The target is a MORN repeat protein from Halteria grandinella.

Target sequence: MLDGKRDGYGIVYCTSTNNDAWLYECEWKQGSPINNGRFIWIYGVKKWNQWEGPLMSDYLLTGTGSWQDEDRYSYQGQFKQGRFHGQGKYIYPNGDFYQGEWMNNNRTGQGRFTNPNVTSYDGQQKEEKQVGVHKYYEKQGVLTKKQDHK

Starting minibinder sequence: MKIKVEVEVDDDGRIMIFIFFDDFEDLDDDDDDVMYYLFELLKKHKGVNSENLRELLRRFFPRRRR

A model of the two together, with the target as the first chain:
């Protein structure tokens, strides 16, 4: 602590009445997080989400960072106020991935969905899919020819 | 290594436990002791599952998990 404000490297552990727990790891200066940090949310047995990247004064990522969860979903790219934003790569548990534009955790604009174990399949989805627990999207940004998408 | 602990309650009634390290570069030399201290400190709070907390602390120290 410096001048009565949080200063230096540390963690904060937050308890919750609904079995959730939150942990932030960052450096503080003048009472605010600075530089890259890490943010972990735990709920229930073996249920967790983890973010890593630049934490702002609201304790949310803004800038280039990453996210992952217990089910092997992950994201690497830009964030705004803790949400996927700008350019990013989202990886599904089976190894498929989407790389492209994001807004408010939703796929938007231009992007490409890839099945790395499929030899004849590339390009963008004809229909947007829900990211994590987000809503299903329209075919915005789909430019590829039709194929069986099963 | 010196550890300072602050406790406060946020606007939602959650207990927030701030833990500051005097020199975080020394964490490499005292990792197991610091992790044990944090585990004992945190597990006594209501609503904390000890197994999840153990996993949390393992994820918290990623530079020592390789």
């Amino acid at each position: 602590m410096l001048d009565g404000k949080r200063d230096g490297y540390g963690i904060v552990y937050c308890t919750s009445t609904n079995n959730d727990a939150w942990l932030y790891e960052c450096e503080w200066k003048q009472g605010s997080p600075i530089n890259n940090g890490r943010f972990i949310w735990i709920y229930g047995v073996k249920k967790w989400n983890q973010w890593e990247g630049p934490l702002m004064s609201d304790y949310l990522l803004t800038g280039t960072g990453s996210w992952q969860d217990e089910d092997r979903y992950s994201y690497q790219g830009q964030f705004k106020q803790g949400r996927f934003h700008g350019q990013g790569k989202y990886i599904y548990p089976n190894g498929d991935f989407y790389q492209g534009e994001w807004m408010n955790n939703n796929r938007t604009g231009q992007g490409r969905f890839t099945n790395p174990n499929v030899t004849s399949y590339d390009g963008q989805q004809k229909e947007e899919k829900q990211v994590g627990v987000h809503k299903y999207y329209e075919k915005q940004g789909v430019l590829t020819k039709k194929q069986d998408h099963k | 290594m010196k550890i300072k602990v602050e406790v406060e309650v946020d606007d939602d009634g959650r207990i927030m436990i701030f833990i500051f390290f005097d020199d975080f570069e020394d964490l490499d030399d005292d990792d197991d002791d610091v992790m044990y201290y944090l585990f004992e400190l945190l597990k006594k709070h209501k609503g904390v599952n000890s197994e999840n907390l153990r996993e949390l602390l393992r994820r918290f120290f990623p530079r020592r998990r390789r």

All structures and effects on binding described here are computed, not measured in an experiment.

## Mutant 1: Arg14Glu

Arg14, on the binder's second strand, only grazes target Thr15, Ser16 and Trp22. Predicted binding is unchanged from the starting design, which remains the reference, the best design so far. Glutamate rests against Thr15 and Ser16. These neighbours are uncharged, which may explain why reversing the charge matters so little.

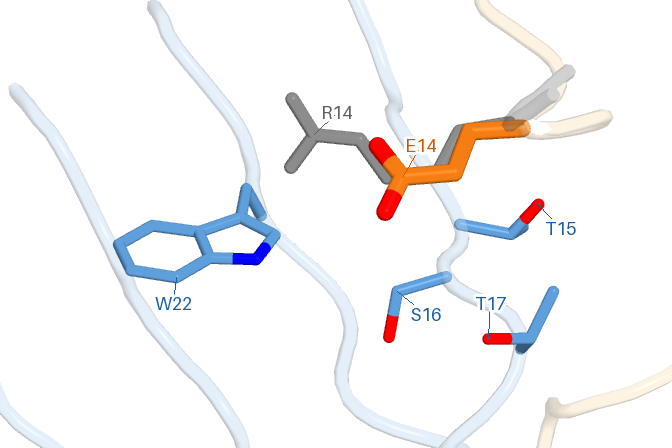
Arg14Glu beside target Thr15, Ser16 and Trp22, with the old side chain in gray, the new one in orange and target residues in blue. The close-ups each come from a single predicted structure, whose polar contacts are dashed; a bond that most other predictions lack is treated as absent in the text.

## Mutant 2: Ile19Lys

Ile19, on the same binder strand, touches target Ile11 and shares backbone hydrogen bonding with it. The mutant is predicted to bind worse and is dropped. It cannot be placed reliably on the target, so its contacts are unknown. Lysine probably loses both the nonpolar match with Ile11 and isoleucine's preference for strands.

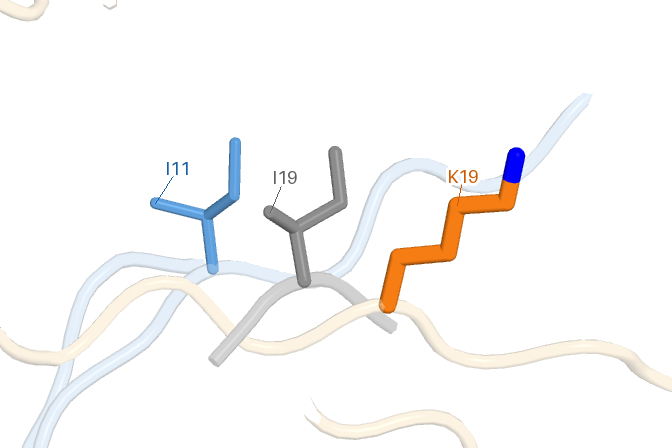
Ile19Lys laid onto the reference pose, next to target Ile11.

## Mutant 3: Leu27Phe

Leu27, in the binder's first helix, brushes target Tyr9. The mutant ranks about level with the reference, so leucine stays. The new ring finds no lasting partner, while binder Phe60 trades target Ile11 for Arg38, Phe39 and Ile40. The original contact is probably too marginal to be missed.

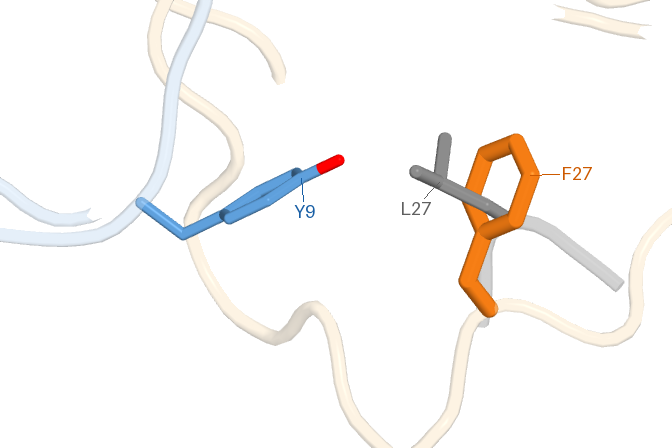
Leu27Phe near target Tyr9.

## Mutant 4: Phe18Met

Phe18, in the binder's second strand, lies against target Arg6, Val12 and Trp28. The replacement is predicted to impair binding and is not kept. No dependable binding arrangement emerges. Methionine is also nonpolar, so the site probably prefers a flat, rigid ring, which suits tryptophan and arginine neighbours.

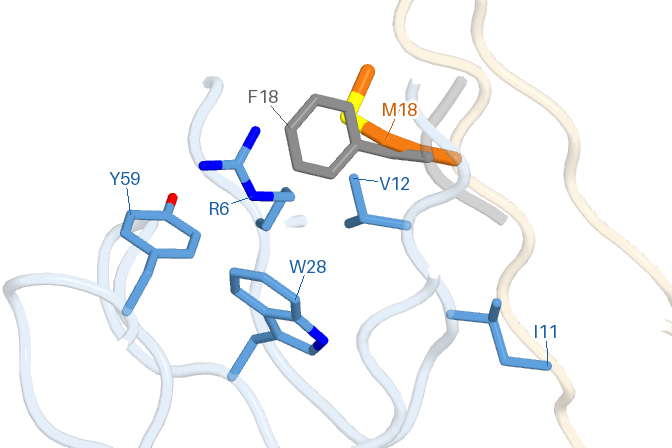
Phe18Met with target Arg6, Val12 and Trp28.

## Mutant 5: Leu56Glu

From the binder's third helix, Leu56 reaches target Tyr13, Leu23, Ile40 and Ile42. The modelled interaction gets weaker, and the reference stands. The mutant's position on the target is uncertain, but a likely cause is the cost of stripping water from a carboxylate on this hydrophobic patch.

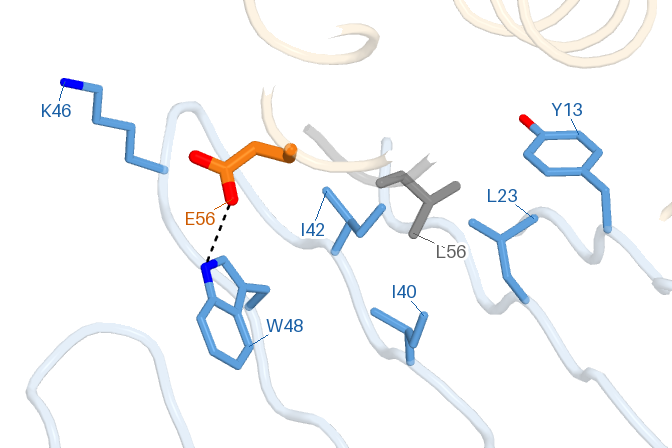
Leu56Glu among target Tyr13, Leu23, Ile40 and Ile42.

## Mutant 6: Leu38Tyr and Arg59Ile

Leu38, in the binder's second helix, has no regular target contact. Arg59, in the third, leans on target Trp48 and has a backbone-mediated hydrogen bond with target Arg38. The double mutant ranks lower, and neither replacement is kept. Its complex is too uncertain to interpret. Tyrosine might disturb the binder's fold, or the branched isoleucine might suit the helix poorly, but their effects cannot be separated.

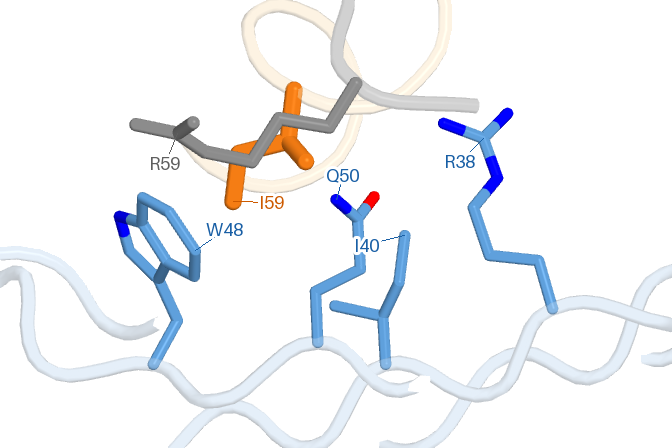
Arg59Ile with target Arg38, Ile40 and Trp48.

## Mutant 7: Leu56Ala

This replacement shortens the binder leucine that touches target Tyr13, Leu23, Ile40 and Ile42. Predicted binding is essentially unchanged, and Leu56 stays. Alanine reaches only Ile42, while binder Phe60 leaves target Ile11 and picks up Tyr24, Arg38 and Phe39. Together with Leu56Glu, this suggests that the patch tolerates lost bulk more readily than a negative charge.

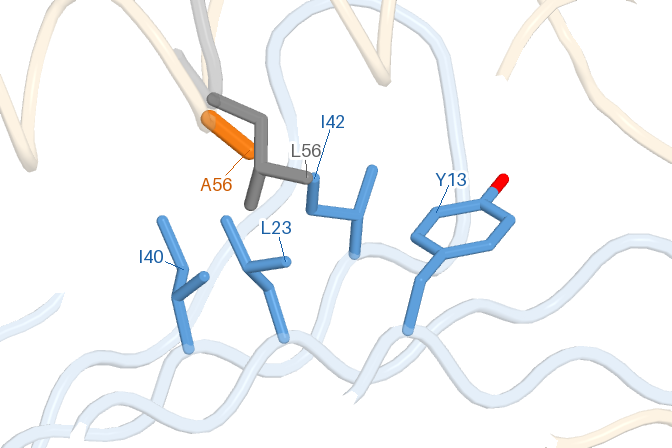
Leu56Ala facing target Tyr13, Leu23, Ile40 and Ile42.

## Mutant 8: Phe60His

Phe60, in the binder's third helix, sits against target Ile11, Leu23 and Glu25 and has a backbone-mediated hydrogen bond with Arg38. Predicted binding is reduced, so phenylalanine is retained. The model gives no trustworthy placement. Histidine's smaller, more polar ring is probably a poorer cover for Ile11 and Leu23.

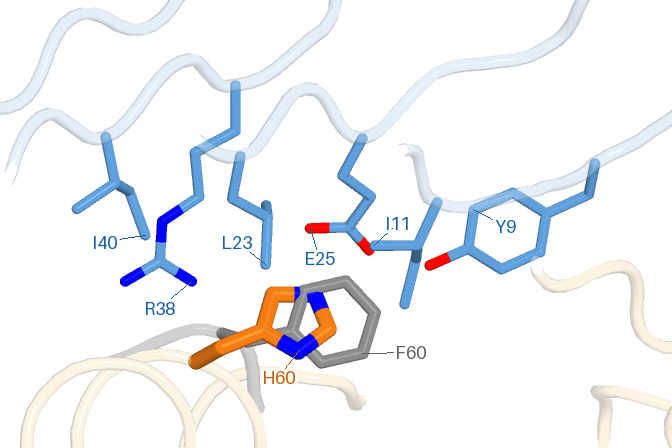
Phe60His with target Ile11, Leu23, Glu25 and Arg38.

## Mutant 9: Arg59Val

Binder Arg59, which contacts target Trp48 and Arg38, is now replaced alone. The mutant is predicted to bind about as well as the reference and is not adopted. Valine touches target Ile40 and Trp48 but lacks the hydrogen bond. Binder Phe60 moves from target Ile11 to Arg38, Phe39 and Ile40, and binder Ile19 and Phe21 lose their packing against target Ile11 and Gly10, respectively. Gains and losses may cancel, and the arginine appears dispensable.

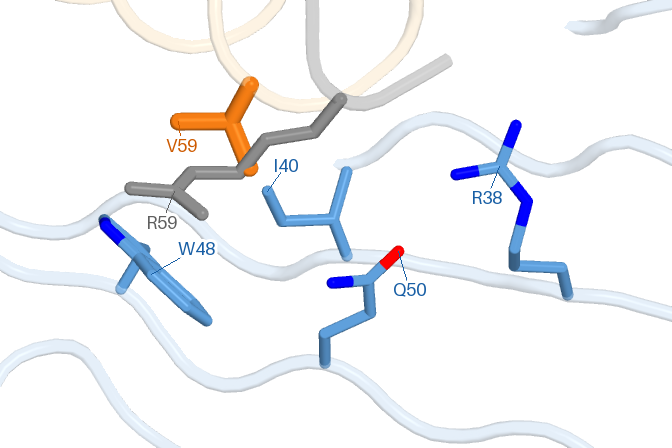
Arg59Val with target Arg38, Ile40 and Trp48.

## Mutant 10: Phe24Pro

Phe24, in the binder's first helix, rests on target Tyr9. The replacement is predicted to improve binding, and this mutant becomes the reference. Proline keeps the Tyr9 contact, and binder Phe60 adds packing against target Arg38 and Ile40. Proline sits well on aromatic rings and restricts the backbone, so it may steady this turn shortly after the second strand.

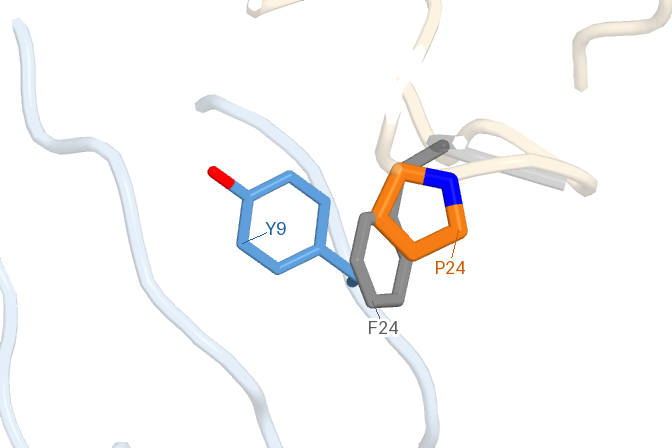
Phe24Pro against target Tyr9.

## Mutant 11: Pro24Leu

The binder's new Pro24, which touches target Tyr9, is exchanged for leucine. The mutant ranks lower, so proline is carried forward. Leucine still reaches Tyr9, but binder Phe60 gives up its packing against target Arg38 and Ile40. Since phenylalanine, proline and leucine all touch Tyr9, proline's advantage probably lies in its backbone geometry.

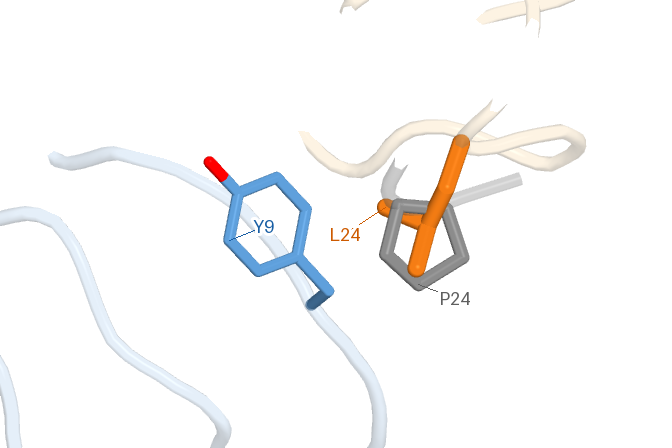
Pro24Leu against target Tyr9.

## Mutant 12: Gly47Val and Arg63Asn

Gly47, in the loop before the binder's third helix, makes glancing contact with target Thr15. Arg63, in the binder's tail, has no consistent partner. The pair is predicted to bind much worse and is discarded. No reliable complex is obtained, and the contacts do not explain the loss. The loop may need a conformation that glycine allows and valine resists, though neither replacement is tested alone.

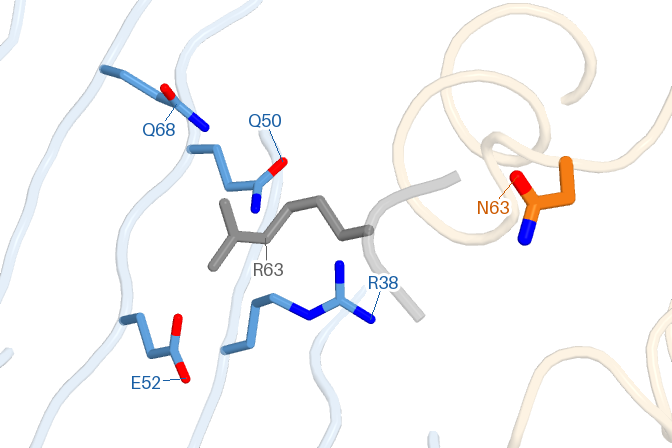
Arg63Asn laid onto the reference pose, near target Arg38, Gln50, Glu52 and Gln68.

## Mutant 13: Leu53Val

Leu53, in the binder's third helix, contacts target Tyr13. The modelled interaction gets stronger, making this mutant the new reference. Valine keeps the Tyr13 contact, and neighbouring binder Asn52 now touches target Ala21. The shorter side chain may let the helix settle closer to the target.

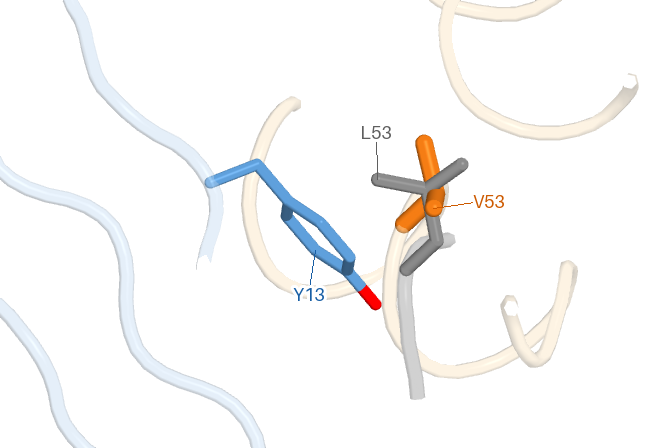
Leu53Val beside target Tyr13.

## Mutant 14: Glu55Arg

Glu55, also in the binder's third helix, has no persistent target contact. The ranking hardly moves, and glutamate stays. Arginine lies along target Ile42 and hydrogen-bonds to the backbone of Lys46. Binder Leu56 gains target Trp22 and binder Arg59 bonds to target Gln50, but binder Phe21 and Phe60 lose packing against target Tyr9 and Phe39, respectively. These losses, or the cost of fixing a flexible side chain, may offset the gains.

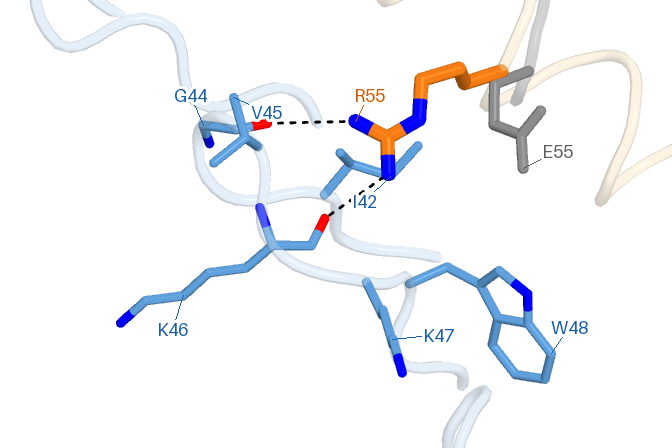
Glu55Arg with target Ile42 and Lys46.

## Mutant 15: Lys4Tyr

Lys4, on the binder's first strand, makes no steady contact with the target. Predicted binding is sharply reduced, and the replacement is rejected. Tyrosine finds no partner either. Binder Leu27 loses target Tyr9, binder Phe60 shifts from target Arg38 and Phe39 to Ile11, and binder Arg59 regains its hydrogen bond with target Arg38. These distant changes do not readily explain so large a drop. A positive charge may help here, near target Asp3.

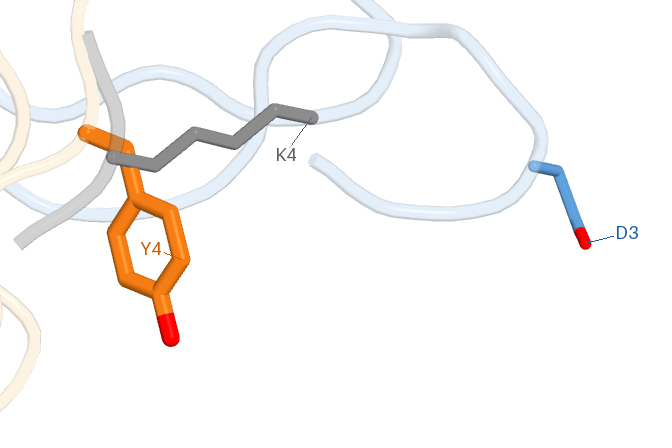
Lys4Tyr near target Asp3.

## Mutant 16: Met16Asn

Met16, in the binder's second strand, lies against target Cys14. The mutant ranks far lower, so methionine remains. Its binding arrangement is unresolved. Asparagine is short, polar and a poor strand former, so it probably weakens both the nonpolar contact and the strand that pairs with the target.

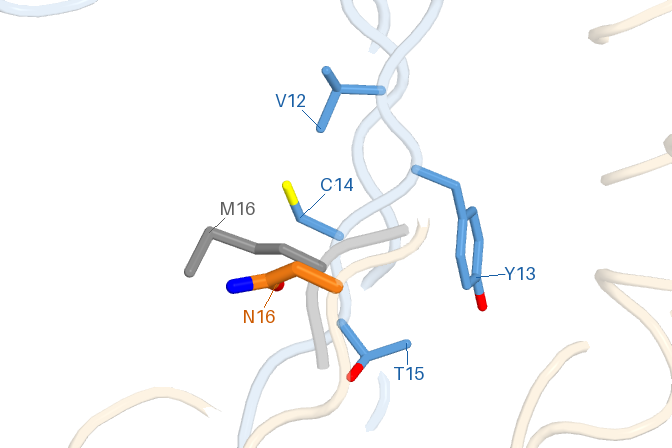
Met16Asn with target Val12, Tyr13, Cys14 and Thr15.

## Mutant 17: Lys4Arg and Arg59Leu

In the reference, binder Lys4 has no regular partner, and binder Arg59 rests against target Ile40 and Trp48. The double mutant is predicted to bind better and becomes the reference. Arg4 hydrogen-bonds to the backbone of target Asp7, while Leu59 keeps both Ile40 and Trp48. Binder Ile15 and Leu56 gain packing against target Thr15 and Trp22, respectively, and binder Phe60 trades target Phe39 and Ile40 for Ile11.

Arginine keeps the positive charge at position 4 with a longer reach. Leucine suits the nonpolar neighbours of position 59 and favors helices more than valine or isoleucine does. Either replacement, or both, could account for the gain.

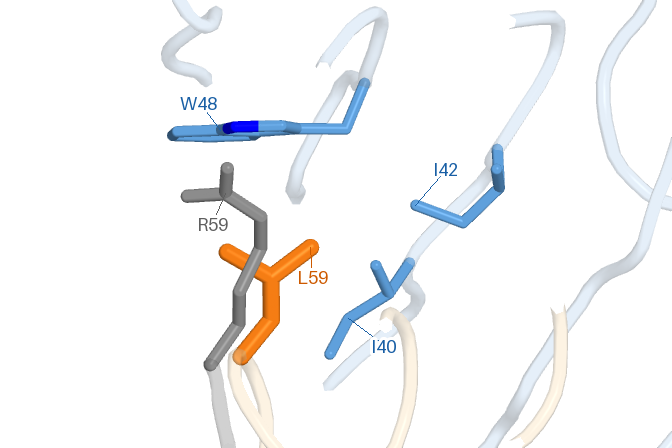
Arg59Leu with target Ile40, Ile42 and Trp48.

## Mutant 18: Met16Asn

In the updated reference, binder Met16 touches target Leu143 as well as Cys14. Asparagine is again predicted to impair binding severely and is not kept. Once more the mutant has no credible placement. The same result in both backgrounds supports a preference for a nonpolar side chain that suits a strand.

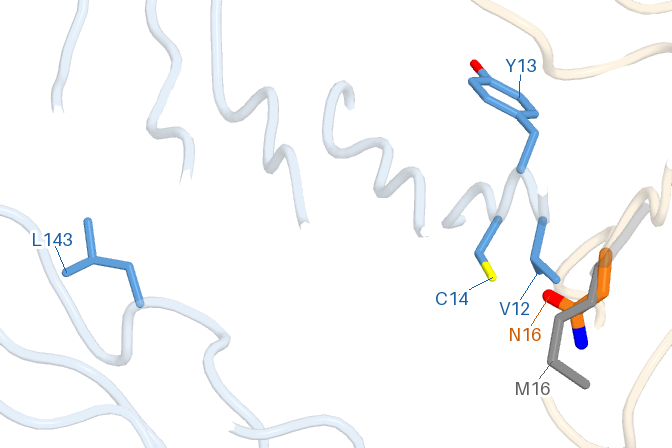
Met16Asn with target Val12, Cys14 and Leu143.

## Overall result and target preferences

The best design is mutant 17, which carries Lys4Arg, Phe24Pro, Leu53Val and Arg59Leu. It ranks far above the starting design, and its interface is predicted with confidence.

Final sequence: MKIRVEVEVDDDGRIMIFIFFDDPEDLDDDDDDVMYYLFELLKKHKGVNSENVRELLRLFFPRRRR

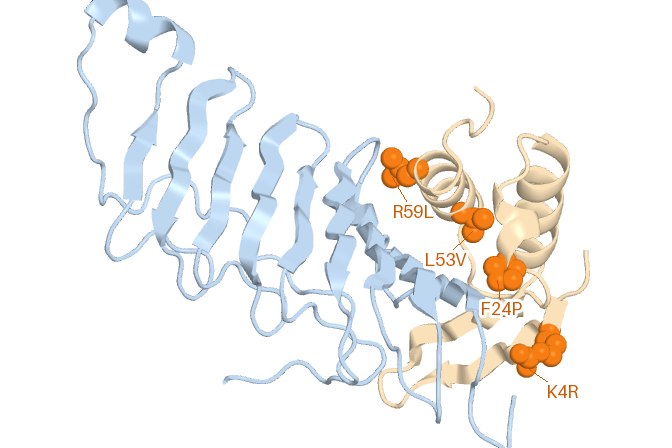
The whole final complex, with the target in pale blue, the binder in pale orange and side chains that differ from the start as orange spheres.

The predictions favor a binder that pairs a strand with the target's own. Binder Ile15, Ile17, Ile19 and Phe21 form backbone hydrogen bonds with target Thr15, Tyr13, Ile11 and Tyr9, respectively. Nonpolar side chains are preferred along this strand: methionine at 16 for target Cys14 and Leu143, an aromatic ring at 18 for target Arg6, Val12 and Trp28, and isoleucine at 19 for target Ile11. Binder Phe20, Glu6 and Glu8 also engage target Arg6, the glutamates through salt bridges, though none of these is varied.

The binder's third helix covers the hydrophobic surface around target Tyr13, Leu23, Ile40, Ile42 and Trp48. The predictions favor valine at binder position 53, leucine or alanine at 56 and phenylalanine at 60. Leucine at 59 and arginine at 4 are favored as a pair. Proline is the preferred residue at binder position 24, against target Tyr9, while positions 14, 27 and 55 are indifferent to the replacements tried.

The predictions argue against the polar or charged replacements tried at binder positions 16, 19, 56 and 60, and against methionine at 18 or tyrosine at 4. They also disfavor the pairs Leu38Tyr with Arg59Ile and Gly47Val with Arg63Asn. Extra contacts alone do not guarantee better predicted binding, and a position with no steady target contact is not necessarily free to change.